Nanobody variants against a RelE/ParE family toxin

An arginine on one of the target's strands marked this site, lying among small alanine side chains and close to a glutamate. The target was a type II toxin-antitoxin system RelE/ParE family toxin from Pseudomonadota, possibly a single domain of it, and the binder was a 125-residue nanobody. All structures and binding outcomes here were computed, and none was measured by experiment.

Target sequence: MQSFYPETFERDMACTEAEWLLWLPRAVGAHPYQVTGSQAQVSLGAGRLQLAWRVEPPRVIALMRLPRLALRFAFSGVSEEQRHVFMKRFDLYTQRGGG

Starting nanobody: QVQLQESGGGLVQAGGSLRLSCAASGRTSSLKAMGWFRQAPGKEREFVAAIEPDWGITKYVDSVKGRFTISRDNSKNTVYLEMNSLKPEDTAVYYCGATEKLTGGTDDPSVYDYWGQGTQVTVSS

A model of the two together, with the target as the first chain:
């Protein structure tokens, strides 16, 4: 778990898009959100988080094809402490498929 | 290394619409953000809208939300600003900016390394 989260950053997730979309409601918790295409907008009090993702070519390791999904985070109007609190929950609910 | 060319400005009556374009040429594959800023006479340059071409993430100043839409073409080298329900307060020179490195928020003009020459938008009552 990171101890500091900047306003924007990226992750390489070891999951399919279907898995990511299944995790997303739990990862954002009670925060209102809306999904449009390959993006989501999450309300965080007076601020927000924009999520954008794209499916990457699978990673091939020996006999396995591992799914990959690139995920971009862009926080606006969200303090570092609030980002940390949010990401603590987010990471907990995406850890099994997260990078 | 990157050149920006704005187009689409002009004179329009209040309530009307305009579409601005900003075409980037040169080493465009490295661009991380493109944005629109505007400057009215006697005022500081104001953030209007920005997009991260690679991700499609957008940001708008509150005064234009619901009226303006920023978008990109499939090549990600051209961004558009669709301006609807124009008001006299929108009158300004509109500048396109671009950056190869996001060192801050896309609404911060100091983040942008390249600028176009600007295009005049005049909204008459």
């Amino acid at each position: 778990m990171q101890s500091f989260y900047p306003e924007t950053f990226e992750r390489d997730m070891a999951c399919t898009e279907a898995e990511w979309l299944l995790w997303l409601p739990r990862a954002v918790g009670a925060h209102p959100y809306q999904v449009t295409g390959s993006q989501a907008q999450v309300s965080l009090g007076a601020g927000r988080l924009q999520l954008a993702w794209r499916v990457e070519p699978p990673r091939v390791i020996a006999l396995m094809r591992l799914p990959r999904l690139a995920l971009r985070f862009a926080f606006s109007g969200v303090s570092e402490e609030q980002r940390h609190v949010f990401m603590k929950r987010f990471d907990l609910y995406t850890q099994r498929g997260g990078g | 290394q990157v050149q920006l060319q704005e187009s689409g400005g002009g004179l329009v009556q209040a309530g009307g619409s305009l579409r601005l374009s900003c075409a980037a040429s040169g080493r465009t594959s490295s661009l991380k953000a493109m944005g629109w800023f505007r400057q009215a006479p006697g005022k500081e340059r104001e953030f209007v809208a920005a997009i991260e071409p690679d991700w499609g993430i957008t940001k708008y100043v509150d005064s234009v939300k619901g009226r303006f839409t920023i978008s990109r073409d499939n090549s990600k080298n051209t961004v558009y600003l669709e301006m609807n329900s124009l008001k006299p307060e929108d009158t300004a020179v509109y500048y396109c900016g671009a950056t190869e490195k996001l060192t801050g928020g896309t609404d911060d003009p100091s983040v942008y390394d390249y600028w176009g020459q600007g295009t005049q938008v005049t909204v008459s009552s």

Numbering runs sequentially along each chain, without an antibody scheme. The starting design met the target mainly through CDR2. Its Glu52 formed a salt bridge with that arginine, target Arg72, while its Trp55 and Ile57 lay against the strands nearby. Each variant was made from the best design so far, called the reference, and compared with it.

P53L, in CDR2, was predicted to be beneficial. Neither proline nor leucine made a lasting contact with the target, so the contacts did not explain the gain, although removing proline's backbone constraint may have helped the loop settle. This variant became the reference.

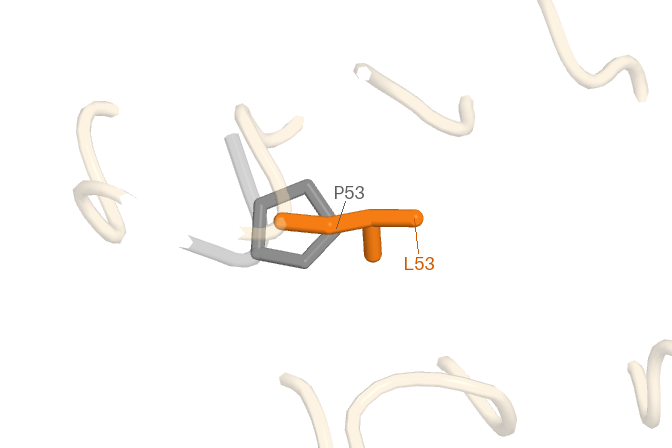
P53L is shown with no target residue near enough to draw; in the close-ups, old side chains are gray, new ones orange and target residues blue. Dashes in these pictures mark polar contacts in a single prediction; the text counts only contacts that most of the models share.

With G56Y and T58L together in CDR2, predicted affinity decreased. Tyr56 kept glycine's backbone hydrogen bond to target Gln39, but Leu58 lost the one that threonine had made to target Gln50. That loss may have contributed, though the replacements were not tested separately.

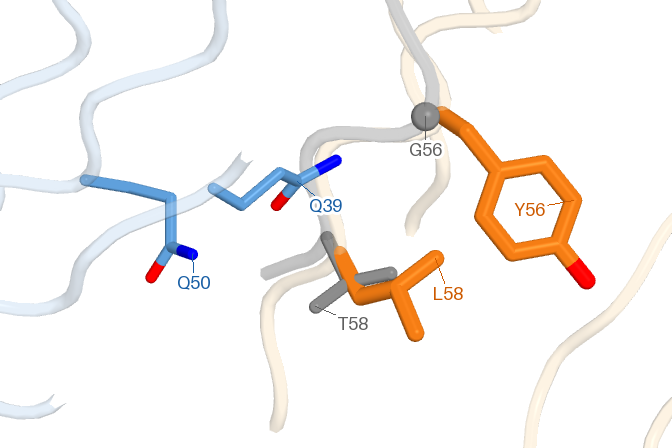
G56Y and T58L are shown with target Gln39 and Gln50.

W55L was predicted to bind much worse. The binder's tryptophan had hydrogen-bonded to target Glu10 and, through its backbone, to target Gln39, while covering target Glu10, Ala52, Trp53, Arg54, Ala70, Leu71 and Arg72. The leucine variant could not be placed reliably, perhaps because leucine lacks both the broad ring and its NH donor.

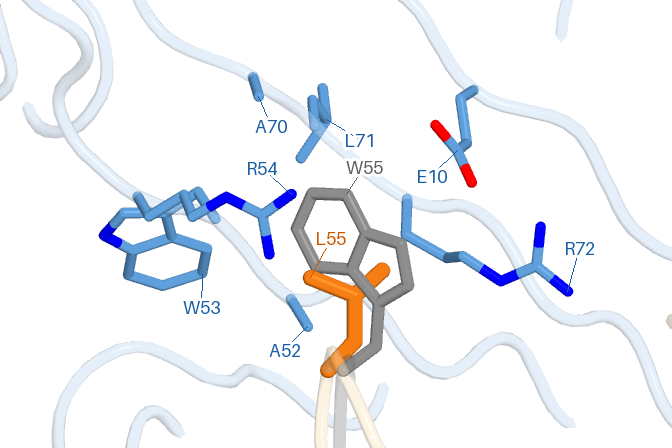
W55L, overlaid on the reference pose, is shown with target Glu10, Ala52, Trp53, Arg54, Ala70, Leu71 and Arg72.

T58N was predicted to be neutral. Asparagine preserved the backbone hydrogen bond to target Gln50, an interaction that does not require threonine's side chain. The binder's Trp55 lost contact with target Leu71 at no evident cost, and the reference kept Thr58.

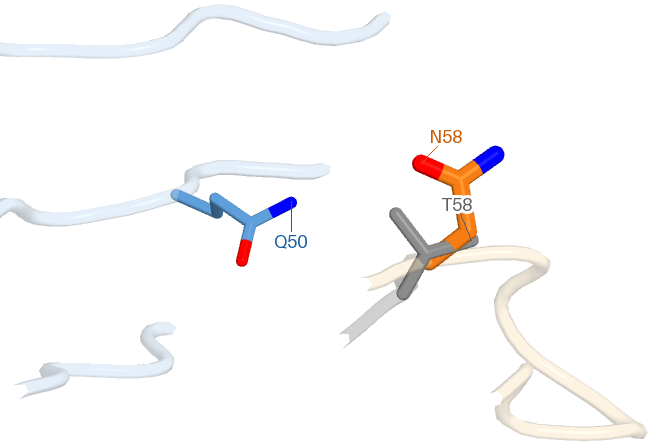
T58N is shown with target Gln50.

Predicted affinity fell sharply with E52P. The binder's glutamate had rested against target Arg72 and formed a salt bridge with it, whereas the proline variant had no dependable binding geometry. Proline removed the charge and restricted the CDR2 backbone, and either could have been responsible.

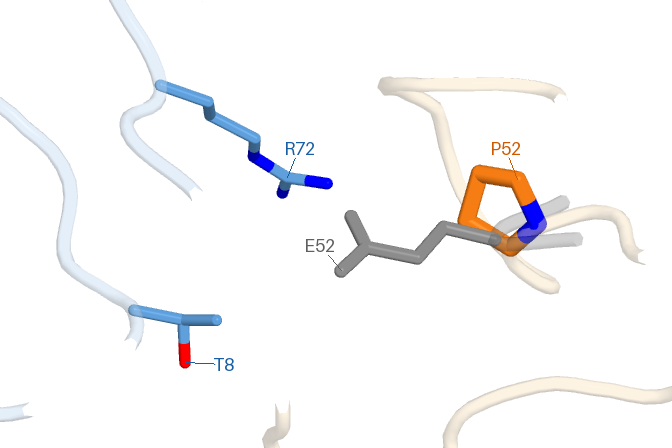
E52P is shown with target Thr8 and Arg72.

K59S, also in CDR2, was predicted to be deleterious. Lysine had only grazed target Arg48 and Ser76, and serine made similarly faint contact with target Arg48 and Gln50. These marginal contacts offered little explanation.

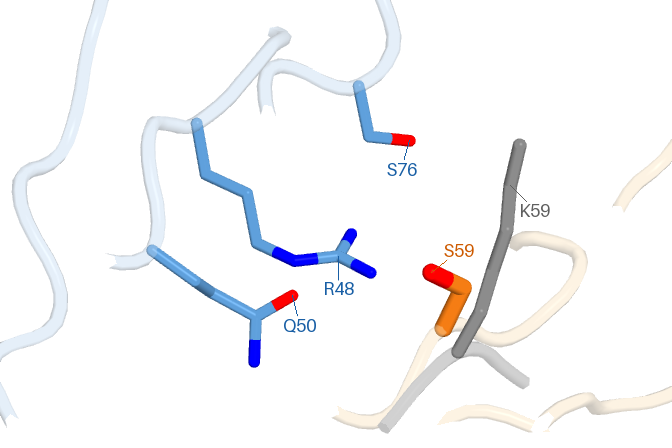
K59S is shown with target Arg48, Gln50 and Ser76.

The aromatic replacement W55Y was predicted to bind far worse, and no reliable complex emerged. Tyrosine has a smaller ring system and a differently placed donor, so it probably could not both cover the patch around target Ala52 and Ala70 and reach target Glu10 as tryptophan had.

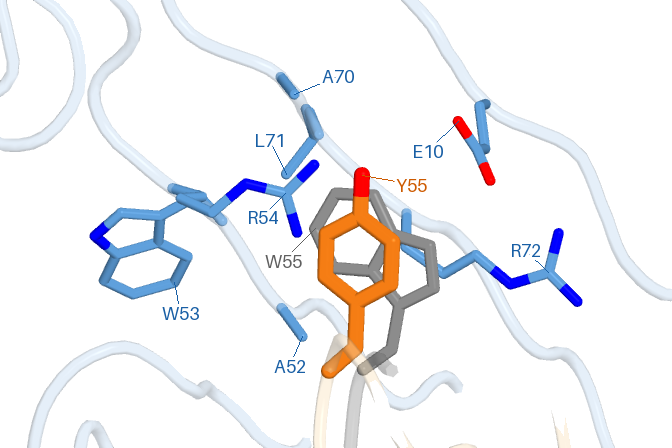
W55Y is shown with target Glu10, Ala52, Trp53, Arg54, Ala70, Leu71 and Arg72.

In CDR3, L102F increased predicted affinity. Leucine had touched only target Arg72, while phenylalanine also lay against target Thr8, Phe9 and Glu10, and the binder's Gly104 gained a backbone hydrogen bond to target Thr8. This wider coverage apparently outweighed the costs in CDR2, where Trp55 and Gly56 lost their backbone bonds to target Gln39, Ile57 left target Gln50, and Asp54 came near the like charge of target Glu10. Phe102 joined Leu53 in the reference.

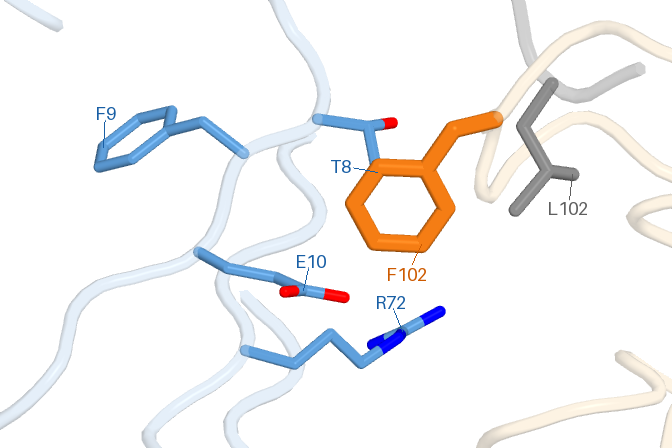
L102F is shown with target Thr8, Phe9, Glu10 and Arg72.

I57T was predicted to be strongly deleterious. The binder's isoleucine had leaned against target Arg72, and with threonine the complex could not be modelled with confidence. A smaller, more polar side chain may have provided too little nonpolar surface.

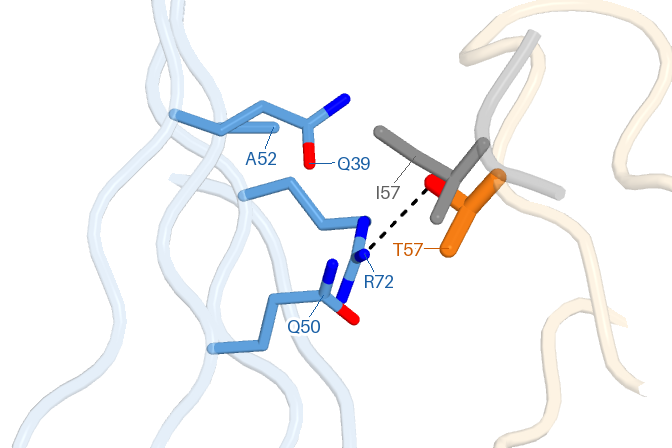
I57T is shown with target Gln39, Gln50, Ala52 and Arg72.

The variant combining I57L and G104R was predicted to bind worse. The pose shifted, with Leu57 contacting target Gln39, Gln50 and Ala52 instead of Arg72. Arg104 merely brushed target Glu7 and Thr8, losing glycine's backbone bond, and the binder's Phe102 left target Phe9 and Glu10. New hydrogen bonds from binder Thr58 and Lys59 to target Gln50 and Ser76 apparently did not compensate. Neither replacement could be blamed individually.

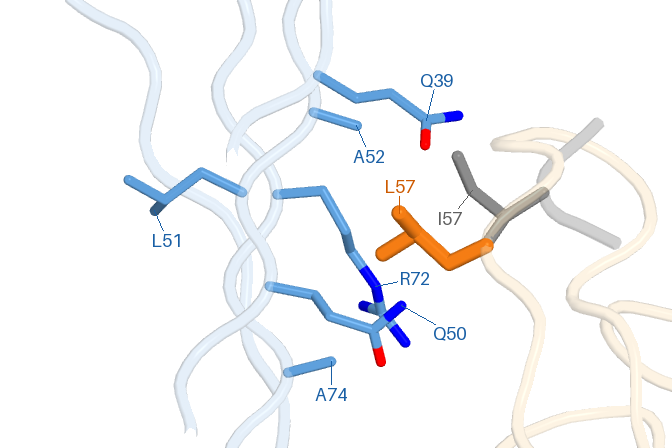
I57L is shown with target Gln39, Gln50, Leu51, Ala52, Arg72 and Ala74.

D54S with T103G produced a large decrease in predicted affinity. The binder's Ser54 escaped the like charge of target Glu10 but traded a salt bridge with target Arg54 for a hydrogen bond. Gly103, like threonine, had only faint target contact. CDR2 regained its bonds to target Gln39, while the binder's Phe102 withdrew from target Thr8 and Phe9. The lost charge pair and a looser CDR3 were both plausible causes.

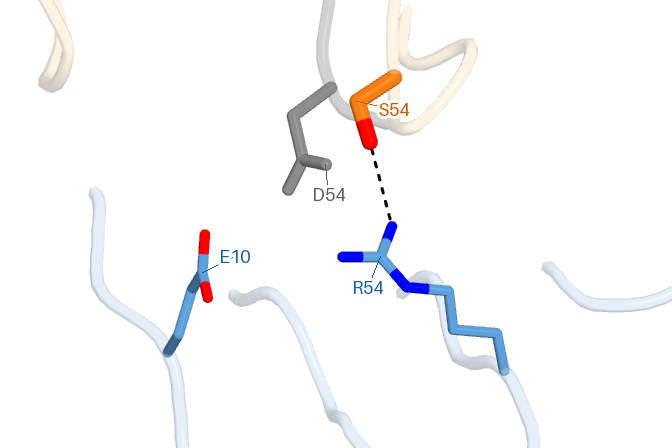
D54S is shown with target Glu10 and Arg54.

For K59T, the prediction was much worse binding, with no trustworthy placement on the target. Lys59 had made no persistent target contact in this reference, so the contacts left the result unexplained. As with serine earlier, a short polar side chain did not substitute for lysine.

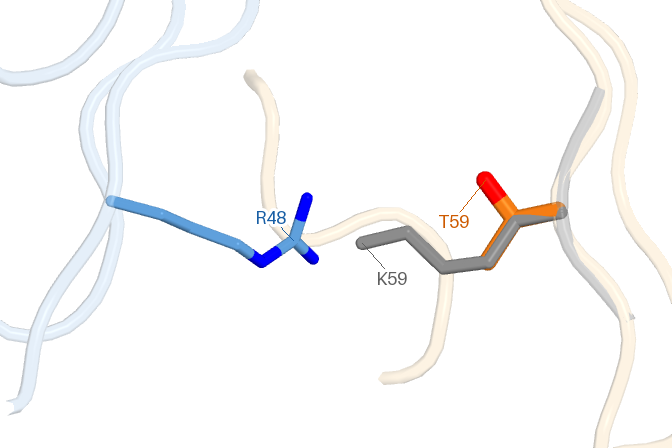
K59T, overlaid on the reference pose, is shown with target Arg48.

Together, D54Y and F102N were predicted to be deleterious. The binder's Tyr54 lay against target Arg54 and made a backbone hydrogen bond to it, but the salt bridge was gone, as was the contact of binder Trp55 with that arginine. Asn102 hydrogen-bonded to target Glu10 and Arg72 in place of phenylalanine's broad packing. The new contacts seemed not to repay these losses.

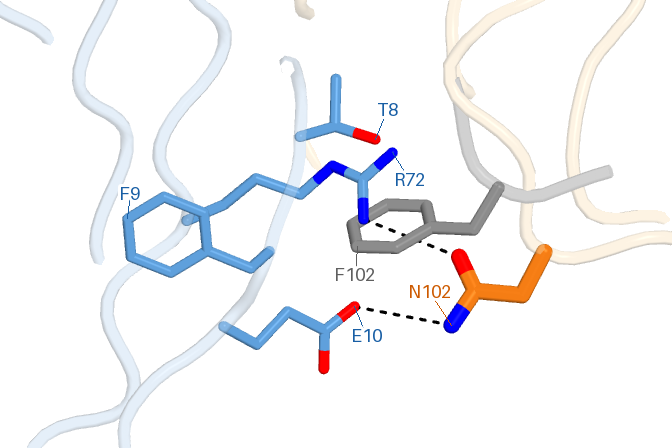
F102N is shown with target Thr8, Phe9, Glu10 and Arg72.

The CDR3 pair F102D and P109E was predicted to bind better. Asp102 exchanged ring packing for a hydrogen bond to target Thr8 and a salt bridge with target Arg72. Position 109 had no stable target contact before or after. The binder's Gly56 and Thr58 recovered their backbone bonds to target Gln39 and Gln50, its Ile57 moved from target Arg72 to Gln50, and its Gly104 released target Thr8. The added charge pair was a plausible cause, though Glu109 may have acted indirectly. Both replacements entered the reference.

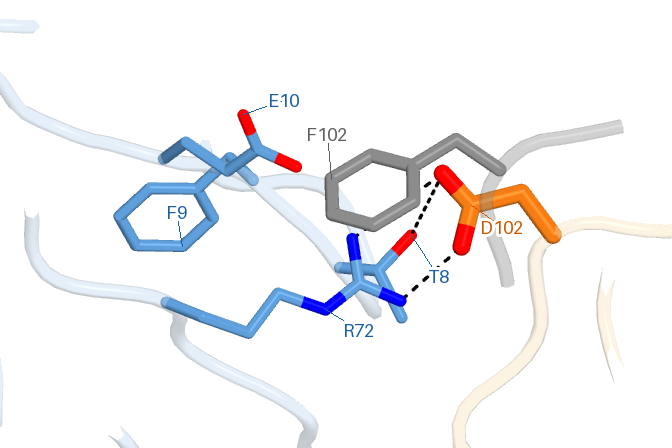
F102D is shown with target Thr8, Phe9, Glu10 and Arg72.

Predicted affinity dropped steeply with G105I in CDR3. Glycine had lightly touched target Glu7 and Ser76, and isoleucine formed no lasting contact. So small a change in contacts hardly explained the result; the loop may have needed glycine's flexibility or small size.

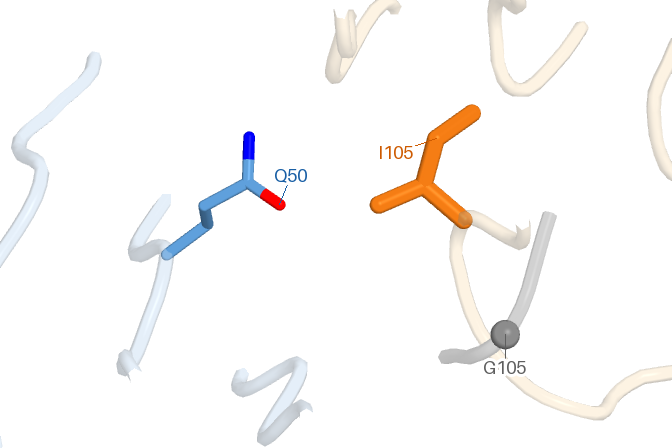
G105I is shown with target Gln50, with the old binder overlaid on the new pose.

W55D was predicted to be highly deleterious and gave no credible binding mode. Aspartate removed the ring that had covered the target's strands and would have put a negative charge near target Glu10, where tryptophan had donated a hydrogen bond.

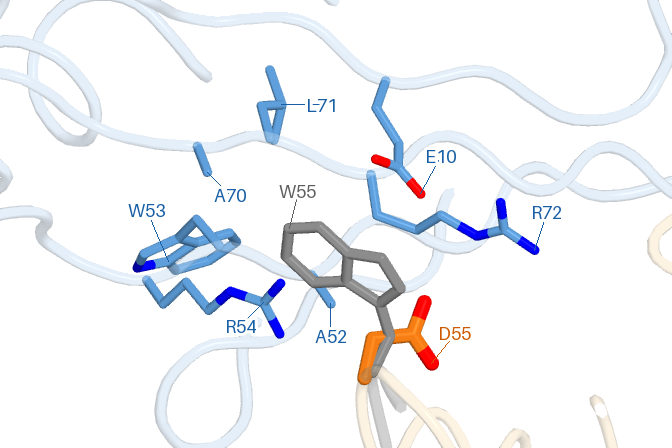
W55D, overlaid on the reference pose, is shown with target Glu10, Ala52, Trp53, Arg54, Ala70, Leu71 and Arg72.

A variant carrying G56S and D102Y was predicted to bind far worse. Ser56 retained the backbone bond to target Gln39. Tyr102 packed against and hydrogen-bonded to target Glu10 and Arg72, but gave up aspartate's salt bridge and its bond to target Thr8. The binder's Lys59 also lost its contacts with target Gln50 and Ser76. The missing charge may have mattered, although Ser56 could not be excluded.

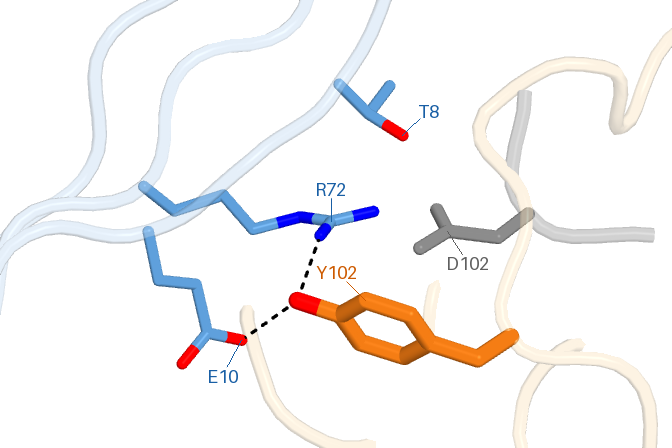
D102Y is shown with target Thr8, Glu10 and Arg72.

D102N alone greatly decreased predicted affinity. Asparagine still hydrogen-bonded to target Arg72, but the salt bridge and the bond to target Thr8 disappeared, and the binder's Lys59 stopped packing against target Gln50. Because the two side chains are nearly the same size, this suggested that aspartate's charge mattered in this reference.

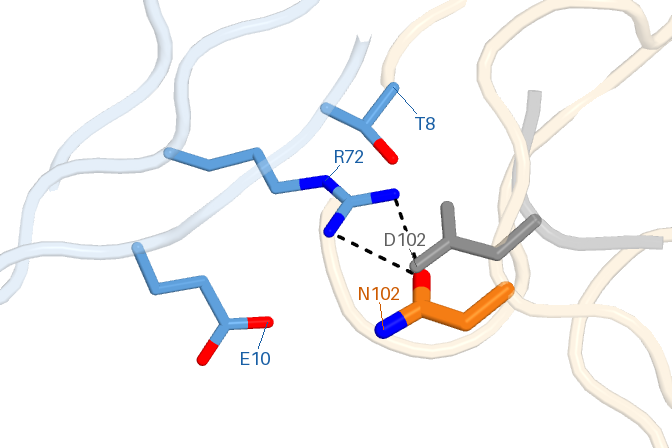
D102N is shown with target Thr8, Glu10 and Arg72.

W55Q combined with K59Y was predicted to bind much worse, and its position on the target was uncertain. The pair removed tryptophan's contacts around target Glu10 and Ala52, along with lysine's packing against target Gln50 and hydrogen bond to target Ser76. Earlier single replacements at both positions had lowered predicted affinity, so either could have contributed.

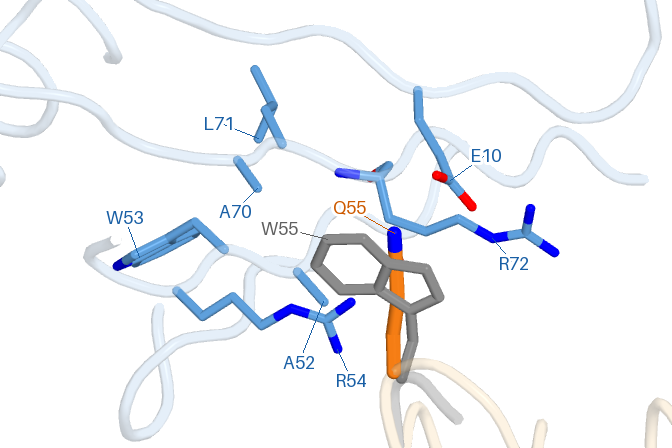
W55Q, overlaid on the reference pose, is shown with target Glu10, Ala52, Trp53, Arg54, Ala70, Leu71 and Arg72.

The best design overall carried P53L, L102D and P109E relative to the start. It was predicted to bind far better than the starting nanobody, and its interface was modelled with confidence.

Final nanobody: QVQLQESGGGLVQAGGSLRLSCAASGRTSSLKAMGWFRQAPGKEREFVAAIELDWGITKYVDSVKGRFTISRDNSKNTVYLEMNSLKPEDTAVYYCGATEKDTGGTDDESVYDYWGQGTQVTVSS

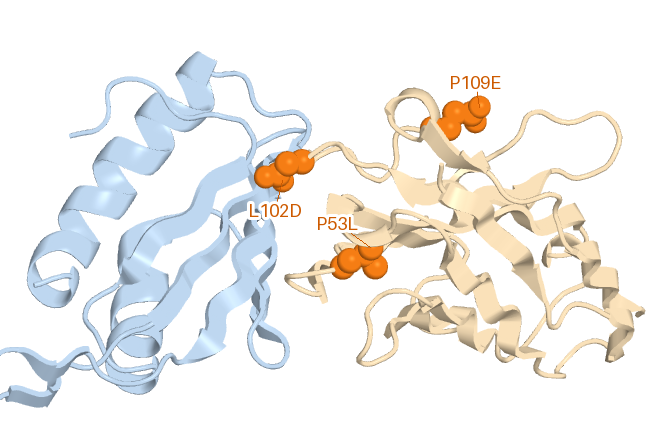
The whole final complex is shown with the target pale blue, the binder pale orange and the side chains that differ from the start as orange spheres.

The predictions favored a binder that laid a large ring across the target's strands and met its arginines with acidic side chains. Binder Trp55 supplied the ring and a hydrogen bond to target Glu10, and no tested substitute served. Binder Glu52 and Asp102 paired with target Arg72, and binder Asp54 with target Arg54, although position 54 was never changed alone. At position 102, phenylalanine was favored over leucine, but the best design used aspartate.

Around this core, the predictions favored nonpolar Ile57 against target Gln50 and Ala52, and long Lys59 reaching target Gln50 and Ser76 despite the like charge of target Arg48. Binder positions 56 and 58 bonded to target Gln39 and Gln50 through the backbone, with threonine or asparagine acceptable at 58, while binder Thr103 and Gly104 hydrogen-bonded to target Glu7. Leucine was preferred to proline at binder position 53. The changes to avoid, by these predictions, were replacing Trp55, removing the acidic partners of the arginines, putting short polar residues at 57 or 59, and placing a bulky isoleucine at 105.